A minibinder at the exposed strand of a Ralstonia acetyltransferase protein

The most distinctive residue of this site is a tryptophan, set in a strand of the target whose other side chains are mostly small or greasy. Tryptophan offers a binder a wide aromatic surface as well as a polar ring nitrogen, so it can be met by packing and by hydrogen bonding at once. The target is an acetyltransferase protein from Ralstonia, and the sequence used may be one domain of it. Enzymes of this kind move an acetyl group from acetyl-coenzyme A to another molecule. All structures and all outcomes here were computed, and none was measured.

The target sequence: MTGLRRFVPVQAAHKAVLWGVFVDPAHRRGGVGRRLLDAAIGHARSARVLQIQLCVNTENPRAQALYRSVGFEVFGVEPRALCVGGRFYDEAHMVLRLDAGDGAVVSVG

The starting minibinder, 72 residues long: SNPVEIFAFEYDDDDKGREKMKVFIRDGNRYFRIDEDGNVEEISKKEFRREMREIRKEIPEMIDEIYRRAMQ

The tryptophan is the target's Trp19, in a strand running from Ala16 to Val23. In the model, the binder laid its own first strand beside it, pairing backbone to backbone through Val4, Ile6, Ala8 and Glu10. The binder's Glu5 hydrogen-bonded to Trp19, while its Phe7, Ile66 and Arg69 lay against the ring. The binder's second and third strands covered the target's helical residues Leu36, Leu37, Ala40 and His43. Arginines at the target's positions 6, 28, 29 and 35 gave the rim a positive charge. Each round below made one or more swaps in the best design so far, called the parent, and the starting design was the first parent.

The first round made the swap Glu19Pro, at the beginning of the binder's second strand. Glu19 had only light contact with the target's His27, Arg28 and Arg29. The calculation put the variant level with the parent, which was kept. Pro19 rested against His27 and Arg29, a modest gain in contact that may have been offset by losing an acid near two arginines.

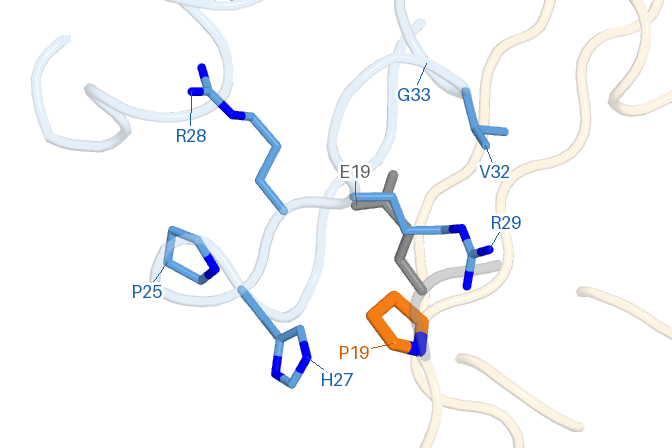
Glu19Pro near the target's His27, Arg28 and Arg29, with the old side chain in gray, the new one in orange and the target's residues in blue. Throughout, dashed lines are the polar contacts of just the one model drawn; some don't hold up in repeat predictions, and the text doesn't count them.

The second round turned to the middle of the same strand with Ile25Leu. Ile25 sat against the target's Ala40 and His43. The variant was a poorer predicted binder, and the parent stayed. Leu25 still reached both residues, but nearby the binder's Asp27 lost its hydrogen bond to the target's His43 and Glu36 lost one to Arg35. Since leucine is as large and greasy as isoleucine, the likely issue is side-chain shape.

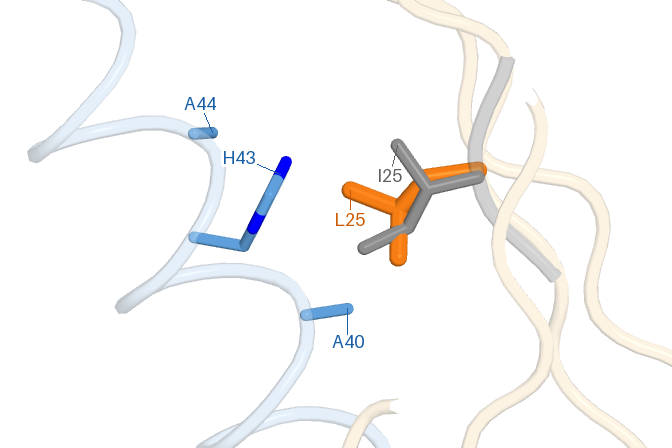
Ile25Leu beside the target's Ala40, His43 and Ala44.

Next came Ala8Ser, in the binder's first strand. Ala8 met the target through its backbone, hydrogen-bonded to the backbones of Trp19 and Val21. By the model, the variant was as likely to bind as the parent, which was not replaced. Ser8 kept both backbone bonds and added no contact, as might be expected of so small a change.

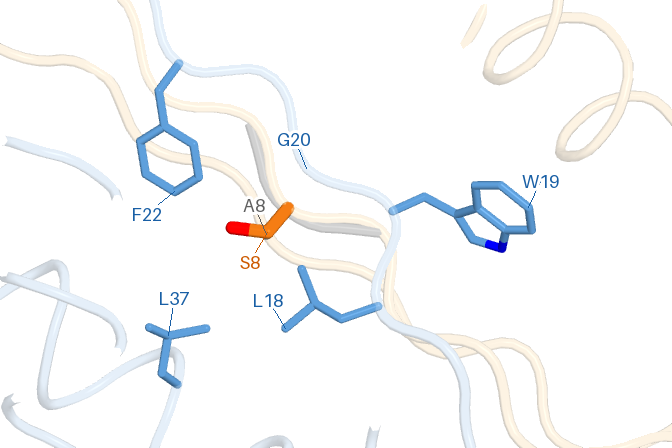
Ala8Ser facing the target's Leu18, Trp19, Gly20, Phe22 and Leu37.

The same residue of the same parent was then given a larger, greasy side chain, Ala8Ile. The modelled interface was neither improved nor harmed overall, and the parent remained. Ile8 held the backbone bonds to Trp19 and Val21 and also touched the target's Leu18. That extra greasy contact evidently counted for little, and the contacts don't show why.

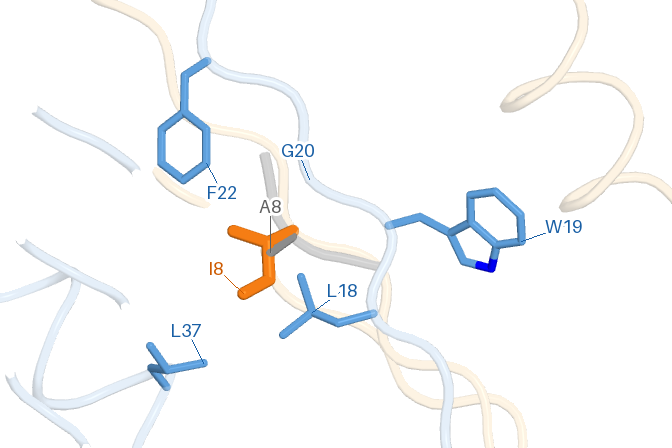
Ala8Ile facing the target's Leu18, Trp19, Gly20, Phe22 and Leu37.

The fifth round went back to the binder's position 25, with Ile25Met in place of the isoleucine that lay on the target's Ala40 and His43. The calculation disfavored the swap, so the parent was unchanged. Met25 kept His43 but let go of Ala40. Around it, the binder's Ile6 also lost Ala40, Ile34 lost Leu36, and Asp27 again lost its bond to His43, while Val4 gained a backbone bond with Lys15. A long, flexible side chain probably fills this spot less well than a compact one.

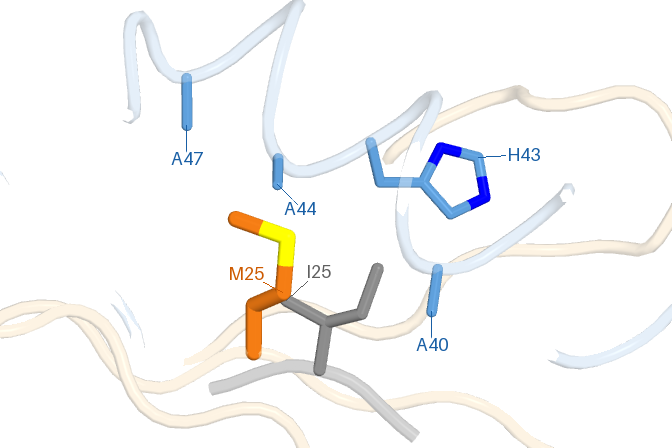
Ile25Met beside the target's Ala40, His43, Ala44 and Ala47.

Asp35Val followed, at the end of the binder's third strand. Asp35 came only marginally near the target's Leu36. The result was a tie, and the parent was retained. Val35 was just as distant from Leu36, so trading a charge for a greasy group probably had little to act on.

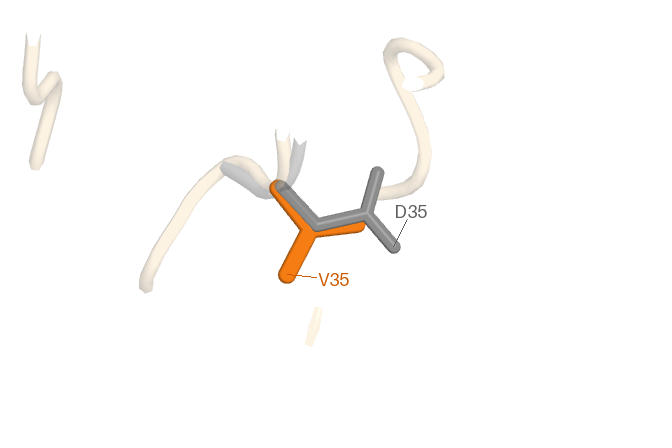
Asp35Val on the binder, where no target residue is close enough to be drawn.

In the seventh round the swap was Phe32Asn, in the binder's third strand, where the phenyl ring lay on the target's His43. The modelled interface deteriorated, and the parent stood. Asn32 made only slight contact with His43. The binder's Asp27 lost its bond to that histidine, Ile34 lost Leu36 and Glu36 lost its bond to Arg35; new contacts from Met21 to Val32 and from Val40 to His43 did not make up for this. A short polar group is likely a weak stand-in for an aromatic ring here.

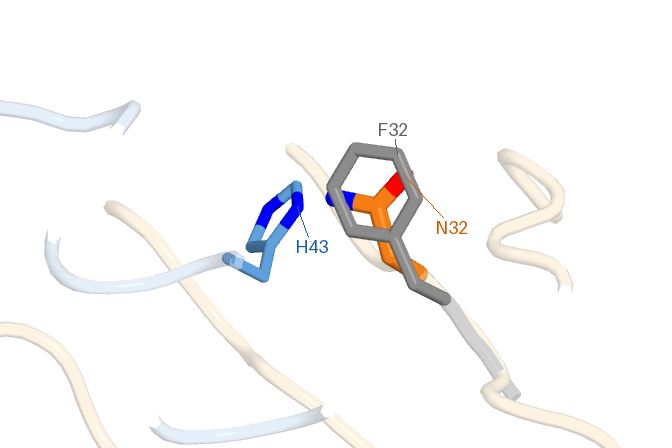
Phe32Asn beside the target's His43.

Ile59Val was tried next, in a binder loop where Ile59 touched the target's Val21. The variant and the parent were predicted to bind about equally well, and the parent was kept. Val59 still met Val21, although the binder's Ile66 lost its own contact there. The two side chains are so alike in character that a small effect is unsurprising.

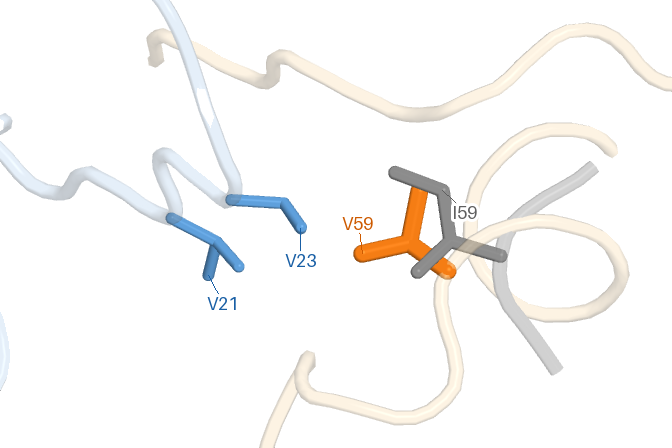
Ile59Val beside the target's Val21 and Val23.

The ninth round made Val4Asn, near the start of the binder's first strand. Val4 lay on the target's Ala16 and Val49 and shared a backbone bond with Val17. By the model, the variant was less likely to bind, and it was not carried forward. Asn4 kept all of these contacts, and the only recorded loss was the distant bond from the binder's Asp27 to His43. The likeliest cause is polarity, an amide set against greasy neighbours.

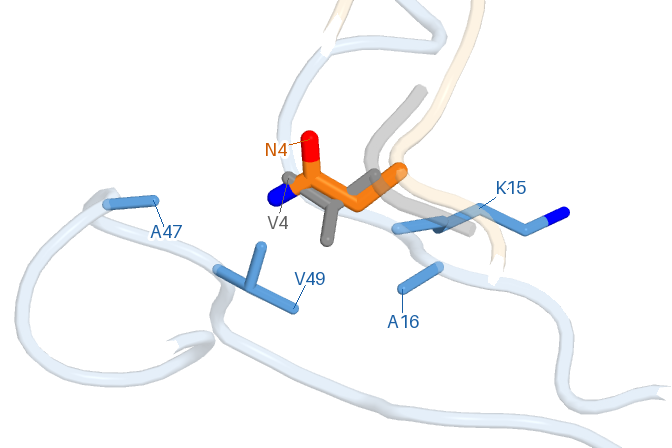
Val4Asn beside the target's Lys15, Ala16, Ala47 and Val49.

Three swaps then came together: Glu5Asp, Ile6Leu and Phe32Leu. Glu5 hydrogen-bonded to the target's Trp19; Ile6 paired with the backbones of Val17 and Trp19 and covered Leu18, Ala40 and Ile52; Phe32 lay on His43. The trio was a poorer predicted binder, and the parent held. All three new residues kept the listed contacts, and Asp5 also leaned on Trp19, but the binder as a whole shifted on the target and its Ile66 came away from Val21. The blame cannot be divided among the three.

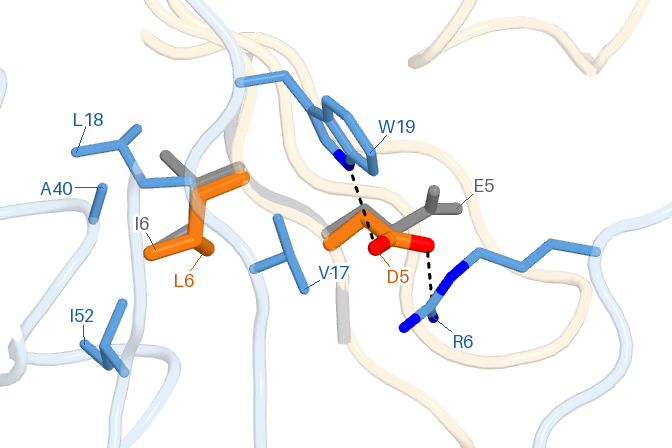
Ile6Leu and Glu5Asp beside the target's Arg6, Val17, Leu18, Trp19, Ala40 and Ile52.

Round eleven returned to the binder's position 19 with Glu19Gly, removing the side chain that had loosely approached the target's His27, Arg28 and Arg29. The variant was favored by the calculation and became the new parent. Gly19 formed a backbone-to-backbone hydrogen bond with His27, and the binder's Glu10 gained contact with Pro25. With no side chain in the way, the two backbones could probably come together, which may outweigh the lost acid.

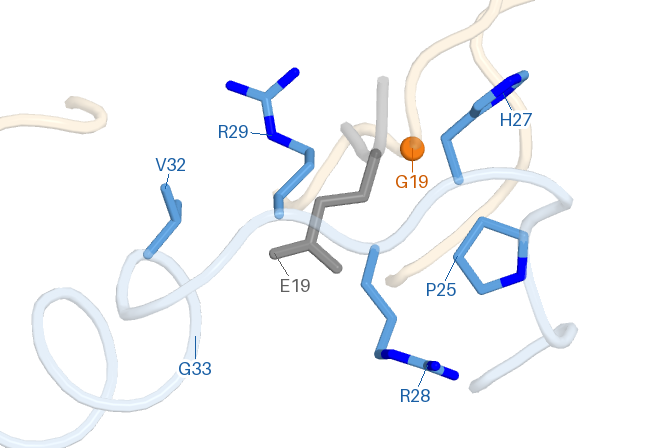
Glu19Gly near the target's Pro25, His27, Arg28 and Arg29.

Ile63Tyr was made on that parent, in the loop before the binder's last helix. Ile63 had no steady contact with the target. The modelled interface improved, and the tyrosine design took over as parent. Tyr63 lay against the target's Val21, while the binder's Pro60 reached Val23 and Met62 reached Val84; Met21 gave up Leu66. The larger aromatic side chain probably reaches a greasy surface that isoleucine left uncovered.

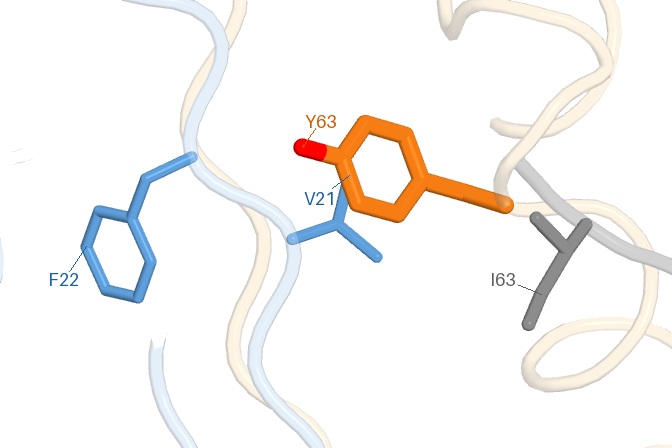
Ile63Tyr beside the target's Val21 and Phe22.

The next round tested Ala8Gln, at the position where alanine paired with the backbones of the target's Trp19 and Val21. The variant was predicted to bind less well, leaving the parent in place. Gln8 kept the pairing and gained a hydrogen bond and packing with the target's Tyr67. The binder's Tyr11 also reached Val23, and Tyr63 bonded to the backbone of Phe22. Against this, the binder's Met21 lost Phe22 and Leu37. A long polar side chain may cost more here than its new bond returns.

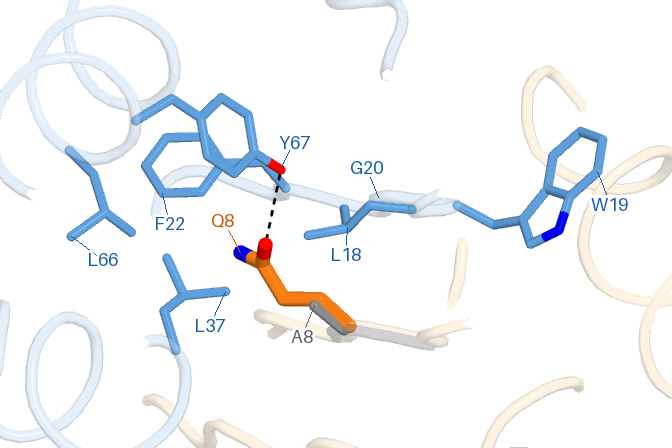
Ala8Gln among the target's Leu18, Trp19, Phe22, Leu37 and Tyr67.

Ala8Gln was then repeated on the same parent alongside Arg26Lys and Glu51Arg. Ala8 had its backbone bonds, Arg26 lay against the target's Arg6 despite their like charges, and Glu51 had no steady contact. The calculation disfavored the set, and the parent stayed. Gln8 again bonded to Tyr67 and now touched Gly20 and Phe22, but Met21 again lost Phe22 and Leu37. Lys26 left Arg6, Arg51 touched nothing steadily, and the binder's Glu36 lost its salt bridge with Arg29. The glutamine had done poorly alone; what the other two added is unresolved.

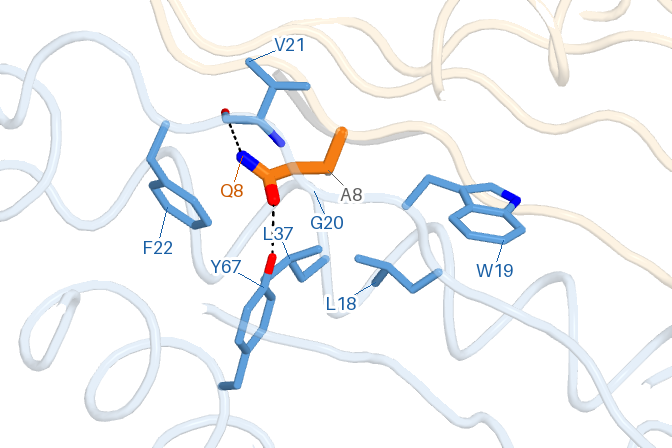
Ala8Gln among the target's Leu18, Trp19, Val21, Phe22 and Tyr67.

Another three-part round joined Ile34Val, Ile55Val and Glu58His. Ile34, in the binder's third strand, lay on the target's Leu36, Ala39 and Ala40; Ile55 and Glu58, in its first helix, had no steady contact. This was a better predicted binder than the parent and replaced it. Val34 kept only Leu36, Val40 of the binder picked up Ala39, and Glu36 lost Val32. Val55 and His58 still touched nothing steadily. The contacts don't explain the gain, and no single swap can claim it.

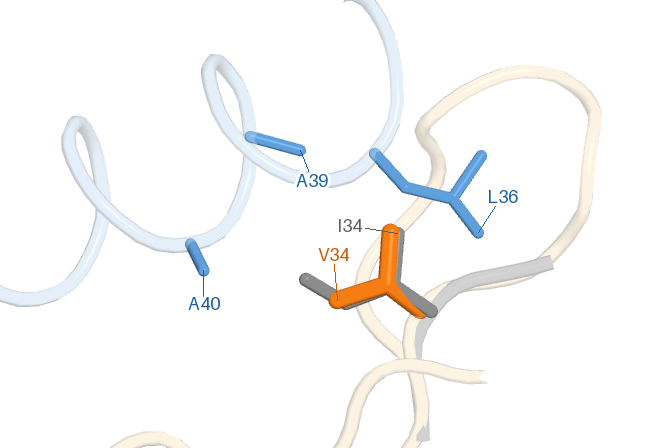
Ile34Val beside the target's Leu36, Ala39 and Ala40.

Met21Tyr came next, in the binder's second strand. Met21 covered the target's Phe22, Gly33, Leu36 and Leu37. The prediction barely moved, so the parent was not displaced. Tyr21 touched Val32 and Gly33 instead, and the binder's Ile66 lost Val21. Tyrosine's broad ring probably supplied enough contact to stand in for the methionine.

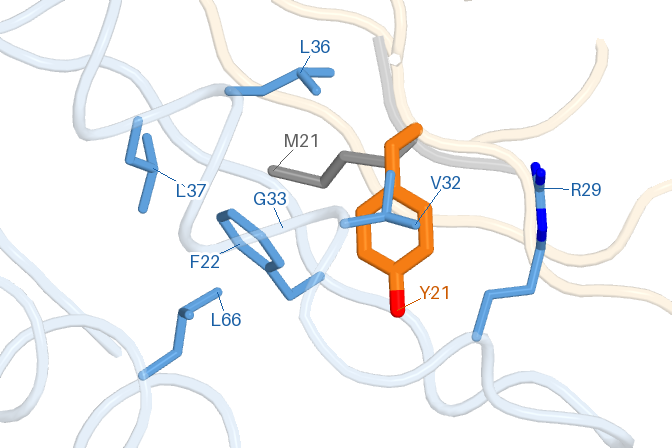
Met21Tyr among the target's Phe22, Val32, Gly33, Leu36 and Leu37.

Phe7Tyr, Phe24Leu and Tyr63Pro were then combined. Phe7 lay on the target's Trp19, Phe24 had no steady contact, and Tyr63 lay on Val21. The modelled interface deteriorated greatly, and the parent was kept. Tyr7 still met Trp19 and Leu24 touched nothing steadily, but Pro63 only grazed Val21. The binder's Ser1 lost a backbone bond with Val8, and Glu5 lost its bond to Trp19. Losing the aromatic at position 63 may have contributed, but the round cannot separate the three swaps.

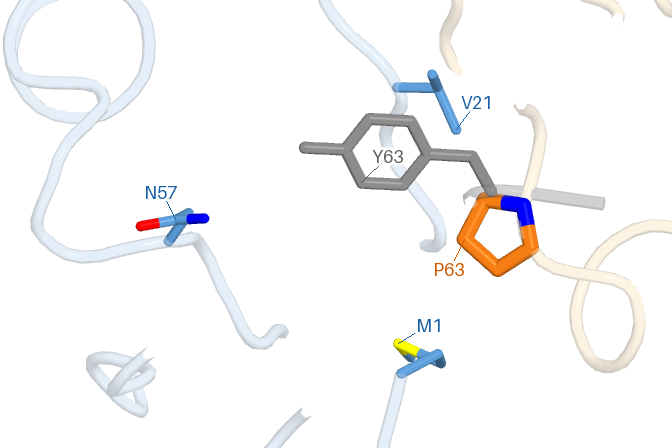
Tyr63Pro near the target's Met1, Val21 and Asn57.

The eighteenth round put Ala8Ile together with Val23Ile and Val34Lys. Ala8 paired with the backbones of the target's Trp19 and Val21, while Val23 and Val34 both lay on Leu36. The set was much less likely to bind, by the model, and the parent stood. Ile8 kept its pairing and touched Leu18 and Phe22, Ile23 kept Leu36, and Lys34 lay along Leu36 and Ala39. Elsewhere the binder's Ser1 lost its bond with Val8, Glu10 and Asp12 lost Pro25, and Asp12 came close to the like-charged Asp24. A charged lysine on greasy Leu36 is a plausible culprit, but not an isolated one.

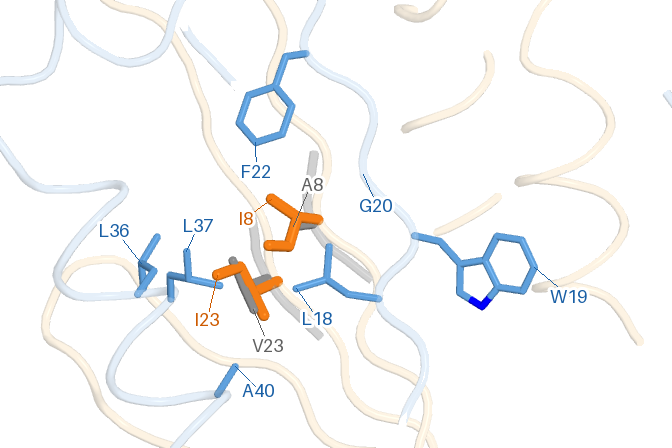
Ala8Ile and Val23Ile among the target's Leu18, Trp19, Phe22, Leu36 and Ala40.

The best design was therefore the parent left standing, which carries Glu19Gly, Ile63Tyr, Ile34Val, Ile55Val and Glu58His. It is predicted to be a far better binder than the starting design, though whether it binds in reality is unknown.

The final sequence: SNPVEIFAFEYDDDDKGRGKMKVFIRDGNRYFRVDEDGNVEEISKKEFRREMREVRKHIPEMYDEIYRRAMQ

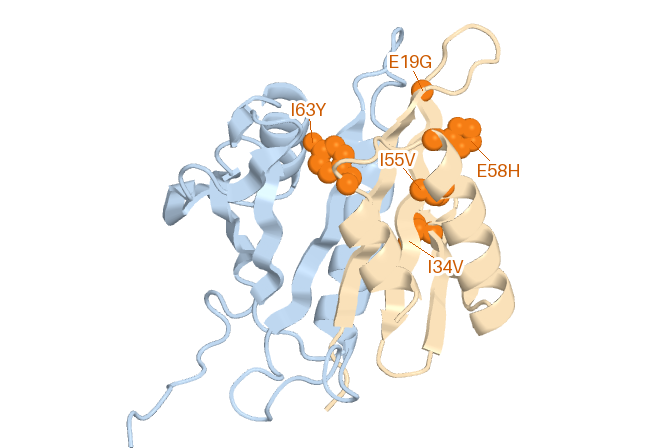
The whole final complex, with the target in pale blue, the binder in pale orange and the side chains that differ from the start as orange spheres.

What the predictions favor for this target is, first, a binder strand paired with the strand that holds Trp19. Its position 4 wants a greasy side chain over Ala16 and Val49, since asparagine was disfavored there even with its contacts intact. Position 8 works mainly through its backbone: alanine, serine and isoleucine were about equal when tested singly, while the long, polar glutamine was worse. Glutamic acid at position 5 and phenylalanine at position 7 engage Trp19 in the final model, but their replacements were tried only in groups.

Over the target's helical face, position 25 wants isoleucine, with both leucine and methionine disfavored. Position 32 wants phenylalanine on His43 rather than asparagine; leucine there was tested only within a losing trio. Position 21 accepts methionine or tyrosine. Position 34 is less certain, because valine came in with a favored group and lysine with a strongly disfavored one, but a greasy residue over Leu36 is the safer choice. The bond from the binder's Asp27 to His43 also deserves protection: it vanished in four single swaps, at positions 4, 25 and 32, and all four were disfavored, though that doesn't prove it was the cause.

At the edges, glycine suits position 19, where it pairs with His27, and proline gave no advantage over glutamic acid. Tyrosine suits position 63, where it covers Val21, while isoleucine was poorer and proline appeared only in a strongly disfavored group. Position 59 accepts isoleucine or valine, and position 35 seems to matter little. Acids fit the target's arginine-rich rim, as the binder's Glu10 with Arg28 and Glu36 with Arg29 suggest, though neither was itself tested. The things to avoid are polar groups pressed on greasy patches, long side chains that disturb well-packed neighbours, and the assumption that one new hydrogen bond will repay the contacts lost around it.